Client: The target is an HIT domain-containing protein from an Actinomycetes bacterium.

Target sequence: MPDECLFCKLVREGEHVGKTDGFVAIRDANPKAETHLLVLPERHVDTFRDVAAFPPHEAKRMLDFVAETARDAGLSDYRVVVNVGERAGQTIFHLHWHVLGGRVSGMPV

Starting nanobody, numbered sequentially: EVQLVESGGGLVQAGESLRLSCAASGSIAGANFVGWYRQPPGKQREGVAAIYPFDILDYAESVKGRFAISKANAKNTVYLQMNSLRPEDTAVYYCKVVIGRARYWGQGTQVTVSS

Modelled complex:
Amino acid sequence: MPDECLFCKLVREGEHVGKTDGFVAIRDANPKAETHLLVLPERHVDTFRDVAAFPPHEAKRMLDFVAETARDAGLSDYRVVVNVGERAGQTIFHLHWHVLGGRVSGMPV
Amino acid sequence: EVQLVESGGGLVQAGESLRLSCAASGSIAGANFVGWYRQPPGKQREGVAAIYPFDILDYAESVKGRFAISKANAKNTVYLQMNSLRPEDTAVYYCKVVIGRARYWGQGTQVTVSS
Repeated sequence: MPDECLFCKLVREGEHVGKTDGFVAIRDANPKAETHLLVLPERHVDTFRDVAAFPPHEAKRMLDFVAETARDAGLSDYRVVVNVGERAGQTIFHLHWHVLGGRVSGMPV
Repeated sequence: EVQLVESGGGLVQAGESLRLSCAASGSIAGANFVGWYRQPPGKQREGVAAIYPFDILDYAESVKGRFAISKANAKNTVYLQMNSLRPEDTAVYYCKVVIGRARYWGQGTQVTVSS
């Protein structure tokens, strides 16, 4: 069944490069760097404005997983970006963290 | 506000084809989601086909290979090509468009497939 949210679909049935309890890491379909990964919660949360929806232990796990995802991808130096809202470049309204490493091409996300 | 109007439904024989259209009153070029849903008689509404950002397509398993969703941004129109129709495809078909956080539905068009 098609989901309204692409990221909800990818959490459920997509290819993951990493996973922890409540969170997954996937490759960005349109990479802006040599390594461009997305970390996102399994549950649908629209934006970073809504992070209060996570209990403290889940919020900590999310942050730890972002760092772990970069480490597991072999990145020593990288950028972590969250776009908040359409005018800031958020296209898909499901909270996701960009992890960008290596040579960055074009405009960072 | 965007209004959506479906057309192209009707009564057809099994094995035949229909093409549904969904005309939008405004631009759909920036849509986060464009899709078709259907409600079979006495059943809940179910998703049929979707276009996500970056033209990523998805289909319900029951229609894969038979149905094709497309859109024409210049005409603000969404299409559903339905080939090899079966009696179980009988339903009211609805289009849905999501722009930002706003959700828009059409009124529905009836498709009836007789055996």

Consultant: All structures and binding outcomes here are predictions, with no measurements behind them.

Client: Binder F54 in CDR2 grazes target N30, and R103 in CDR3 forms a salt bridge with target E4. Does the F54→Y, R103→K variant lose affinity?

Consultant: No, predicted affinity is preserved, so the start remains the running best. Y54 rests against N30 and K103 keeps the bridge. Retaining a ring and a positive charge probably explains the tie.

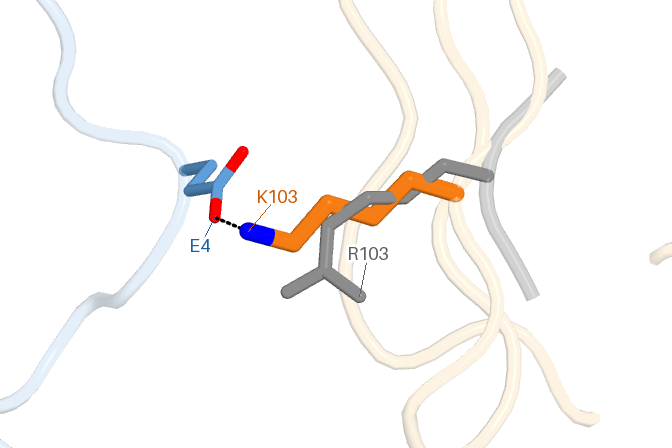
R103→K beside target E4, with the old side chain gray, the new one orange and the target blue. Only one of the repeated predictions is pictured each time, with dashes for its possible hydrogen bonds; the text counts only contacts that most of the models share.

Client: Binder D58 in CDR2 lies against target K9, and V98 in CDR3 against target E4. Can you tell me whether D58→E with V98→T damages the interface?

Consultant: Predicted binding holds, but neither is kept. E58 bridges to K9 yet approaches the like-charged target E13, while T98 hardly reaches E4. Gains and losses may cancel.

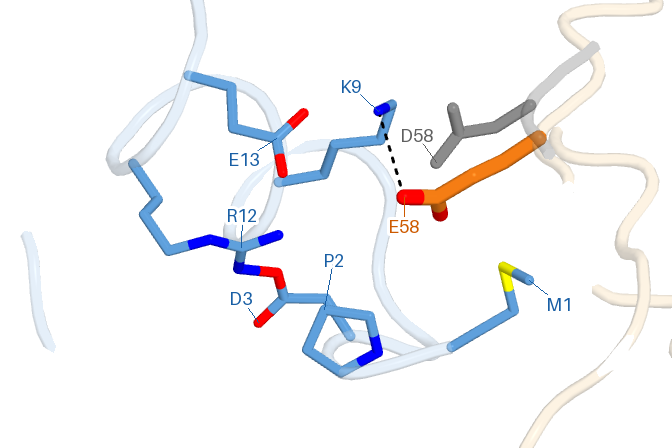
D58→E with target M1, K9 and E13.

Client: Would you expect F54→I alone, at that light contact with target N30, to destabilise the complex?

Consultant: Yes, the complex is likely destabilised. No reliable binding pose emerges. Isoleucine is hydrophobic too, so the ring's size or flatness may matter.

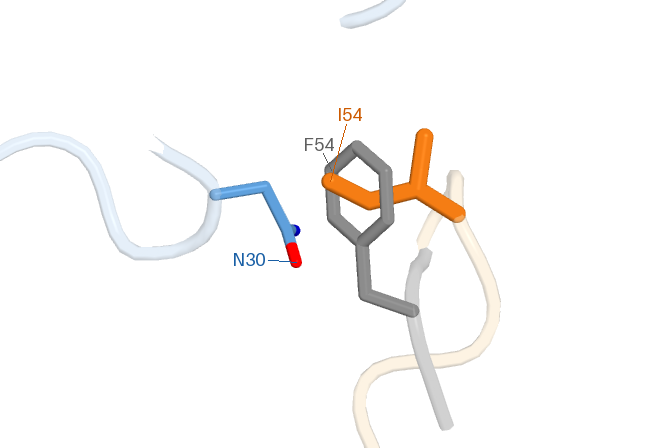
F54→I near target N30.

Client: True or false: F54→P, at the same spot, would outperform the running best.

Consultant: False, it is predicted to underperform, with its placement uncertain. Proline removes the aromatic ring and restricts the backbone, and either could unsettle the loop.

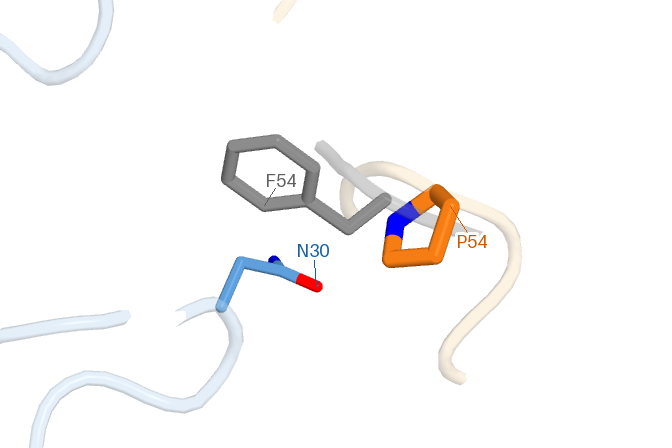
F54→P near target N30.

Client: Binder N32 in CDR1 hydrogen-bonds to the backbone of target T91. Does the N32→T variant lose affinity?

Consultant: No, computed affinity is about the same, and N32 stays. Threonine only brushes T91, suggesting that this hydrogen bond contributes little.

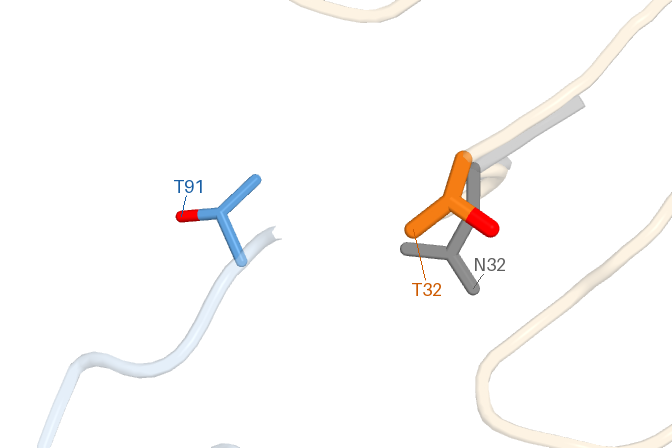
N32→T beside target T91.

Client: Does F54→S with D58→G, changing the residues beside target N30 and K9, damage the interface?

Consultant: Yes, binding likely suffers, and no dependable pose appears. Losing the ring fits the isoleucine and proline results, though glycine's share cannot be separated here.

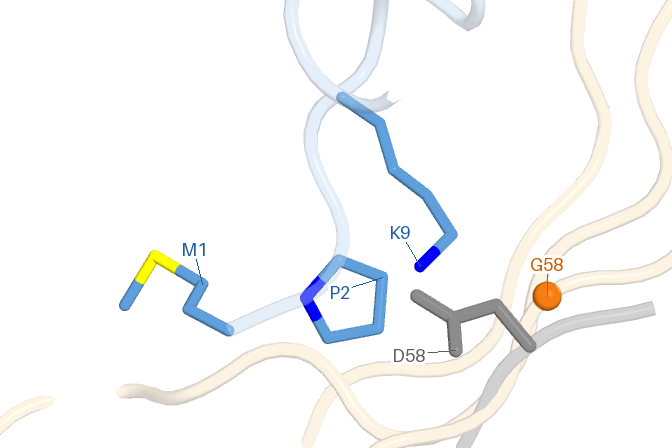
D58→G with target M1, P2 and K9.

Client: Binder Y52 in CDR2 hydrogen-bonds to target D3's backbone and touches L6 and K9; binder D58 also meets K9. Would you expect Y52→S with D58→R to destabilise the complex?

Consultant: Yes, predicted stability falls, and the pose is unresolved. Serine gives up a broad packing surface, while arginine could repel K9. Either might be responsible.

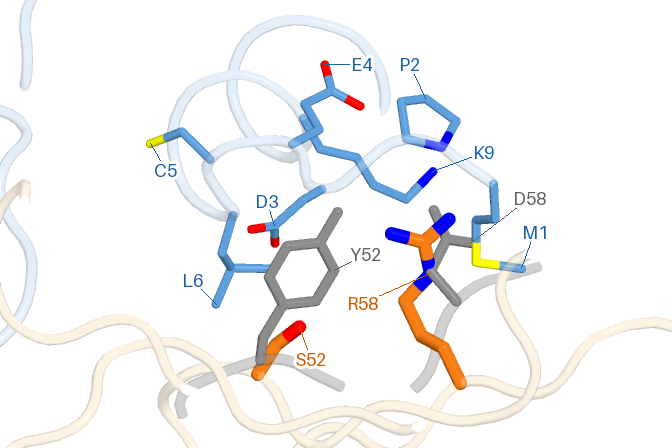
Y52→S and D58→R with target D3, L6 and K9.

Client: Binder N32 bonds to target T91, and I56 in CDR2 sits on target L6. True or false: N32→D with I56→R would outperform the running best.

Consultant: False, it likely underperforms, with no trustworthy pose. Aspartate loses the amide's hydrogen-bond donor, and arginine brings charge to a hydrophobic contact, but neither is tested alone.

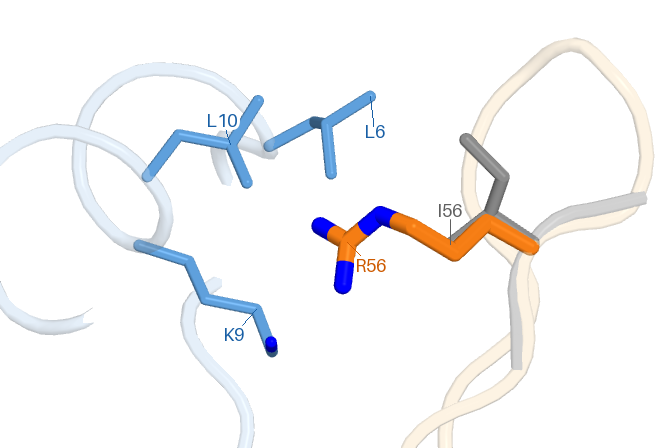
I56→R, laid onto the earlier pose, with target L6, K9 and L10.

Client: Does the F54→W variant, replacing the ring that skims target N30, lose affinity?

Consultant: No, it gains a great deal of predicted affinity and becomes the running best. W54 nestles against target L6, F7, L10, D28, A29 and L38. The larger double ring apparently fills a mostly hydrophobic pocket that phenylalanine leaves underused.

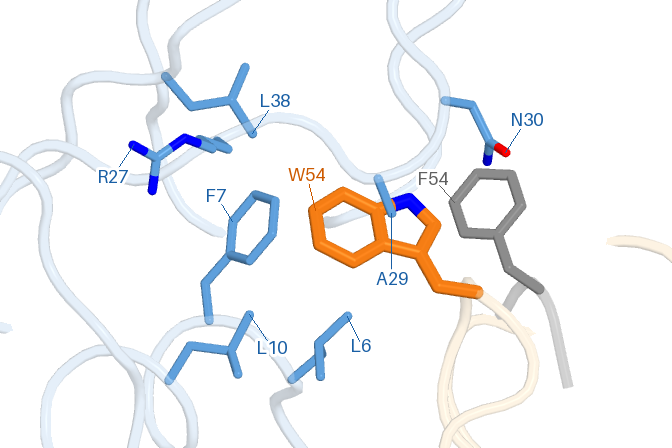
F54→W among target L6, F7, L10, A29 and L38.

Client: Binder F33 in CDR1 lies against target D3 and E4, and W54 occupies that pocket. Can you tell me whether F33→I with W54→F damages the interface?

Consultant: Yes, predicted binding suffers badly, and no convincing pose remains. Undoing the tryptophan could explain much of that, leaving isoleucine's effect unclear.

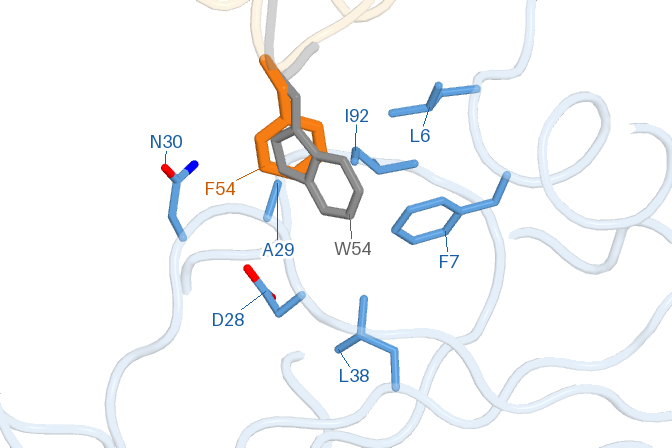
W54→F, laid onto the earlier pose, with target L6, F7, A29 and L38.

Client: Binder D58 now forms a salt bridge with target K9, close to target E13. Would you expect D58→G to destabilise the complex?

Consultant: No, stability likely stays the same, and the running best stands. Glycine scarcely touches K9, so the bridge seems dispensable, perhaps because repulsion from E13 offsets it.

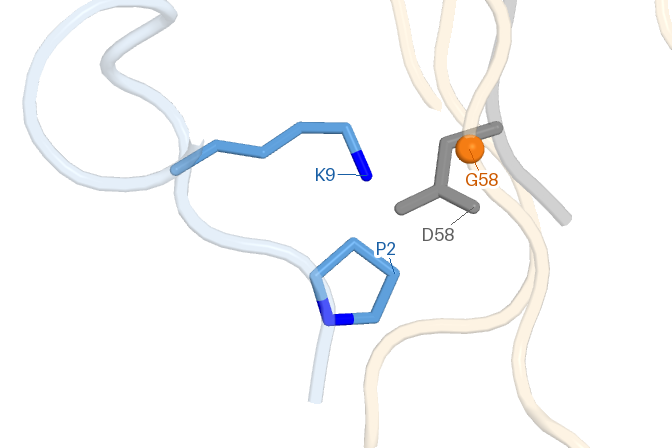
D58→G with target P2 and K9.

Client: Binder N32 still bonds to target T91, and D58 pairs with target K9. True or false: N32→Q with D58→Y would outperform the running best.

Consultant: True, by a wide predicted margin, and both carry forward. The longer Q32 lies against target I92 and hydrogen-bonds to target F93's backbone. Y58 settles on target P2, a natural partner for an aromatic ring. Binder framework Y37 also gains contact with P2 and a hydrogen bond to target E4. Both sites plausibly help, but the credit cannot be divided.

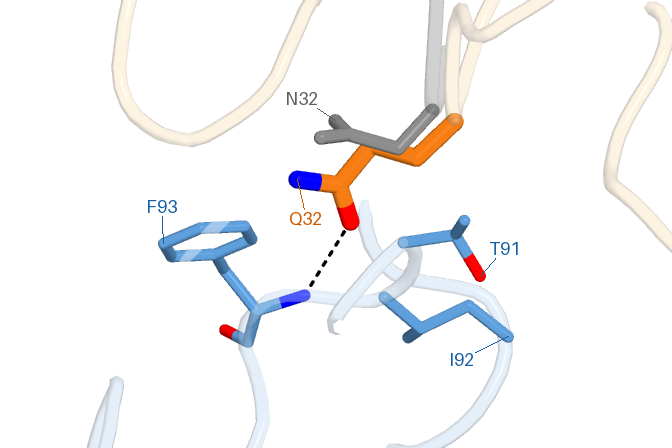
N32→Q with target T91, I92 and F93.

Client: Binder G30 in CDR1 has no steady contact, and V98 now only grazes target E4. Does the G30→L, V98→I variant lose affinity?

Consultant: No, it gains predicted affinity and becomes the running best. I98 packs against E4, perhaps because its extra carbon closes a gap. L30 just brushes target T91, so contacts explain little of any part it plays.

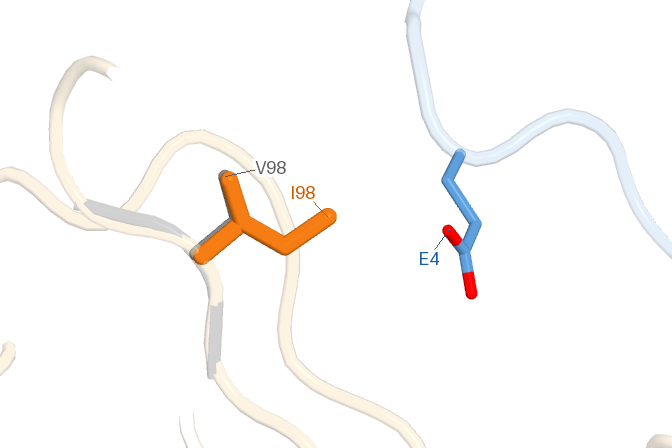
V98→I beside target E4.

Client: Binder F33 rests on target E4. Does F33→D damage the interface?

Consultant: Yes, binding likely suffers severely, with no credible pose. Aspartate removes the ring and puts negative charge near the acidic target D3 and E4, so lost packing and repulsion may both contribute.

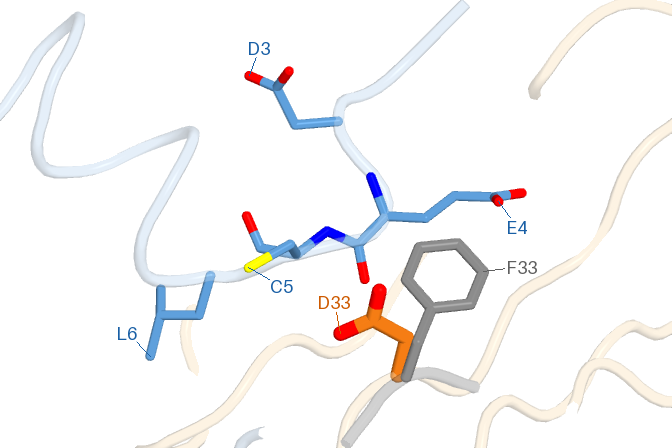
F33→D, laid onto the earlier pose, with target D3, E4, C5 and L6.

Client: Binder Q32 engages target I92 and F93, while W54 fills the pocket. Would you expect Q32→T with W54→F to destabilise the complex?

Consultant: Yes, the predicted loss is large. T32 merely skims target E4 and T91. F54 touches target L6, A29 and N30 but misses F7, L10, D28 and L38. Both smaller side chains seem to fall short.

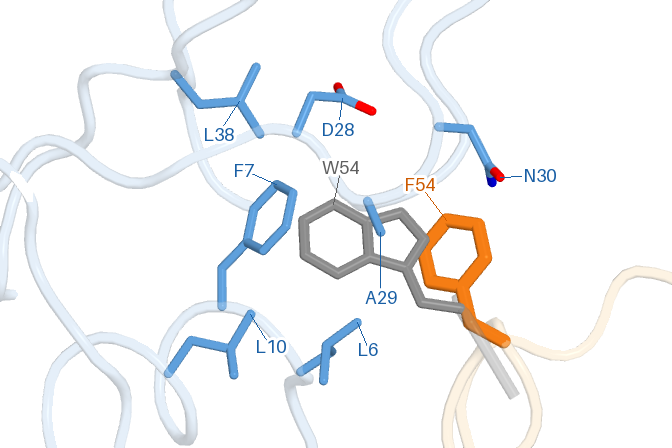
W54→F with target L6, F7, L10, D28, A29, N30 and L38.

Client: In CDR3, binder I99 lightly touches target E86, and G100 target F93. True or false: I99→Y with G100→D would outperform the running best.

Consultant: False, it is predicted to underperform badly. Y99 finds no steady partner, D100 still only grazes F93, and binder Q32 loses its contact with target I92. These small changes hardly explain the drop; the loop may need glycine's flexibility.

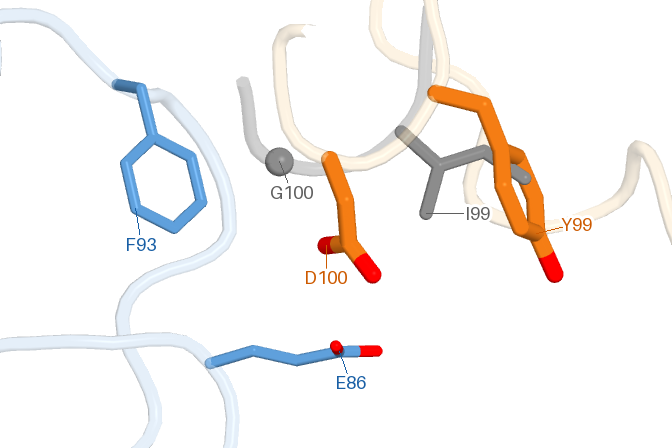
I99→Y and G100→D with target E86 and F93.

Client: With binder F33 on target E4 and W54 in the pocket, does the F33→R, W54→F variant lose affinity?

Consultant: Yes, predicted affinity falls sharply, and the pose is uncertain. Arginine might complement E4, but it does not rescue a design lacking the tryptophan, and its own effect is unknown.

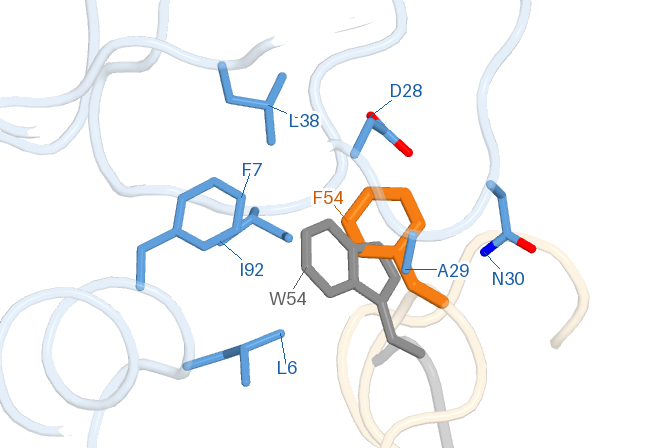
W54→F, laid onto the earlier pose, with target L6, F7, A29 and L38.

Client: Which design is best overall?

Consultant: The one carrying G30→L, N32→Q, F54→W, D58→Y and V98→I. It is predicted to bind far better than the start, with a confidently modelled interface.

Final sequence: EVQLVESGGGLVQAGESLRLSCAASGSIALAQFVGWYRQPPGKQREGVAAIYPWDILYYAESVKGRFAISKANAKNTVYLQMNSLRPEDTAVYYCKVIIGRARYWGQGTQVTVSS

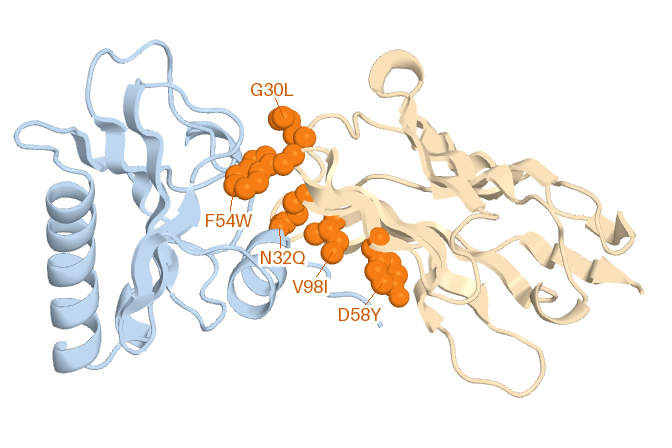
The final complex, target pale blue and binder pale orange, with side chains that differ from the start as orange spheres.

Client: What does this target want from a binder?

Consultant: The predictions most clearly favor tryptophan at binder position 54, filling the pocket lined by target L6, F7, L10 and L38. Binder Y52, P53 and I56 add packing around target L6.

Near the target's N-terminus, they favor aromatic side chains at binder 33, 37, 52 and 58. Target E4 is surrounded by the binder's hydrophobic F33 and I98, a hydrogen bond from Y37, and positive K96 and R103. Elsewhere, binder Q32's long amide reaches target F93's backbone, and binder R101 pairs with target D46 and D50. The evidence for Q32, Y58, L30 and I98 comes from paired replacements, and several other contacts are never varied.

The predictions argue against anything smaller than tryptophan at binder 54, especially without an aromatic ring, and against aspartate at 33. More tentatively, they discourage shrinking binder Y52, charging I56, or changing I99 and G100 together. A salt bridge to target K9 appears optional.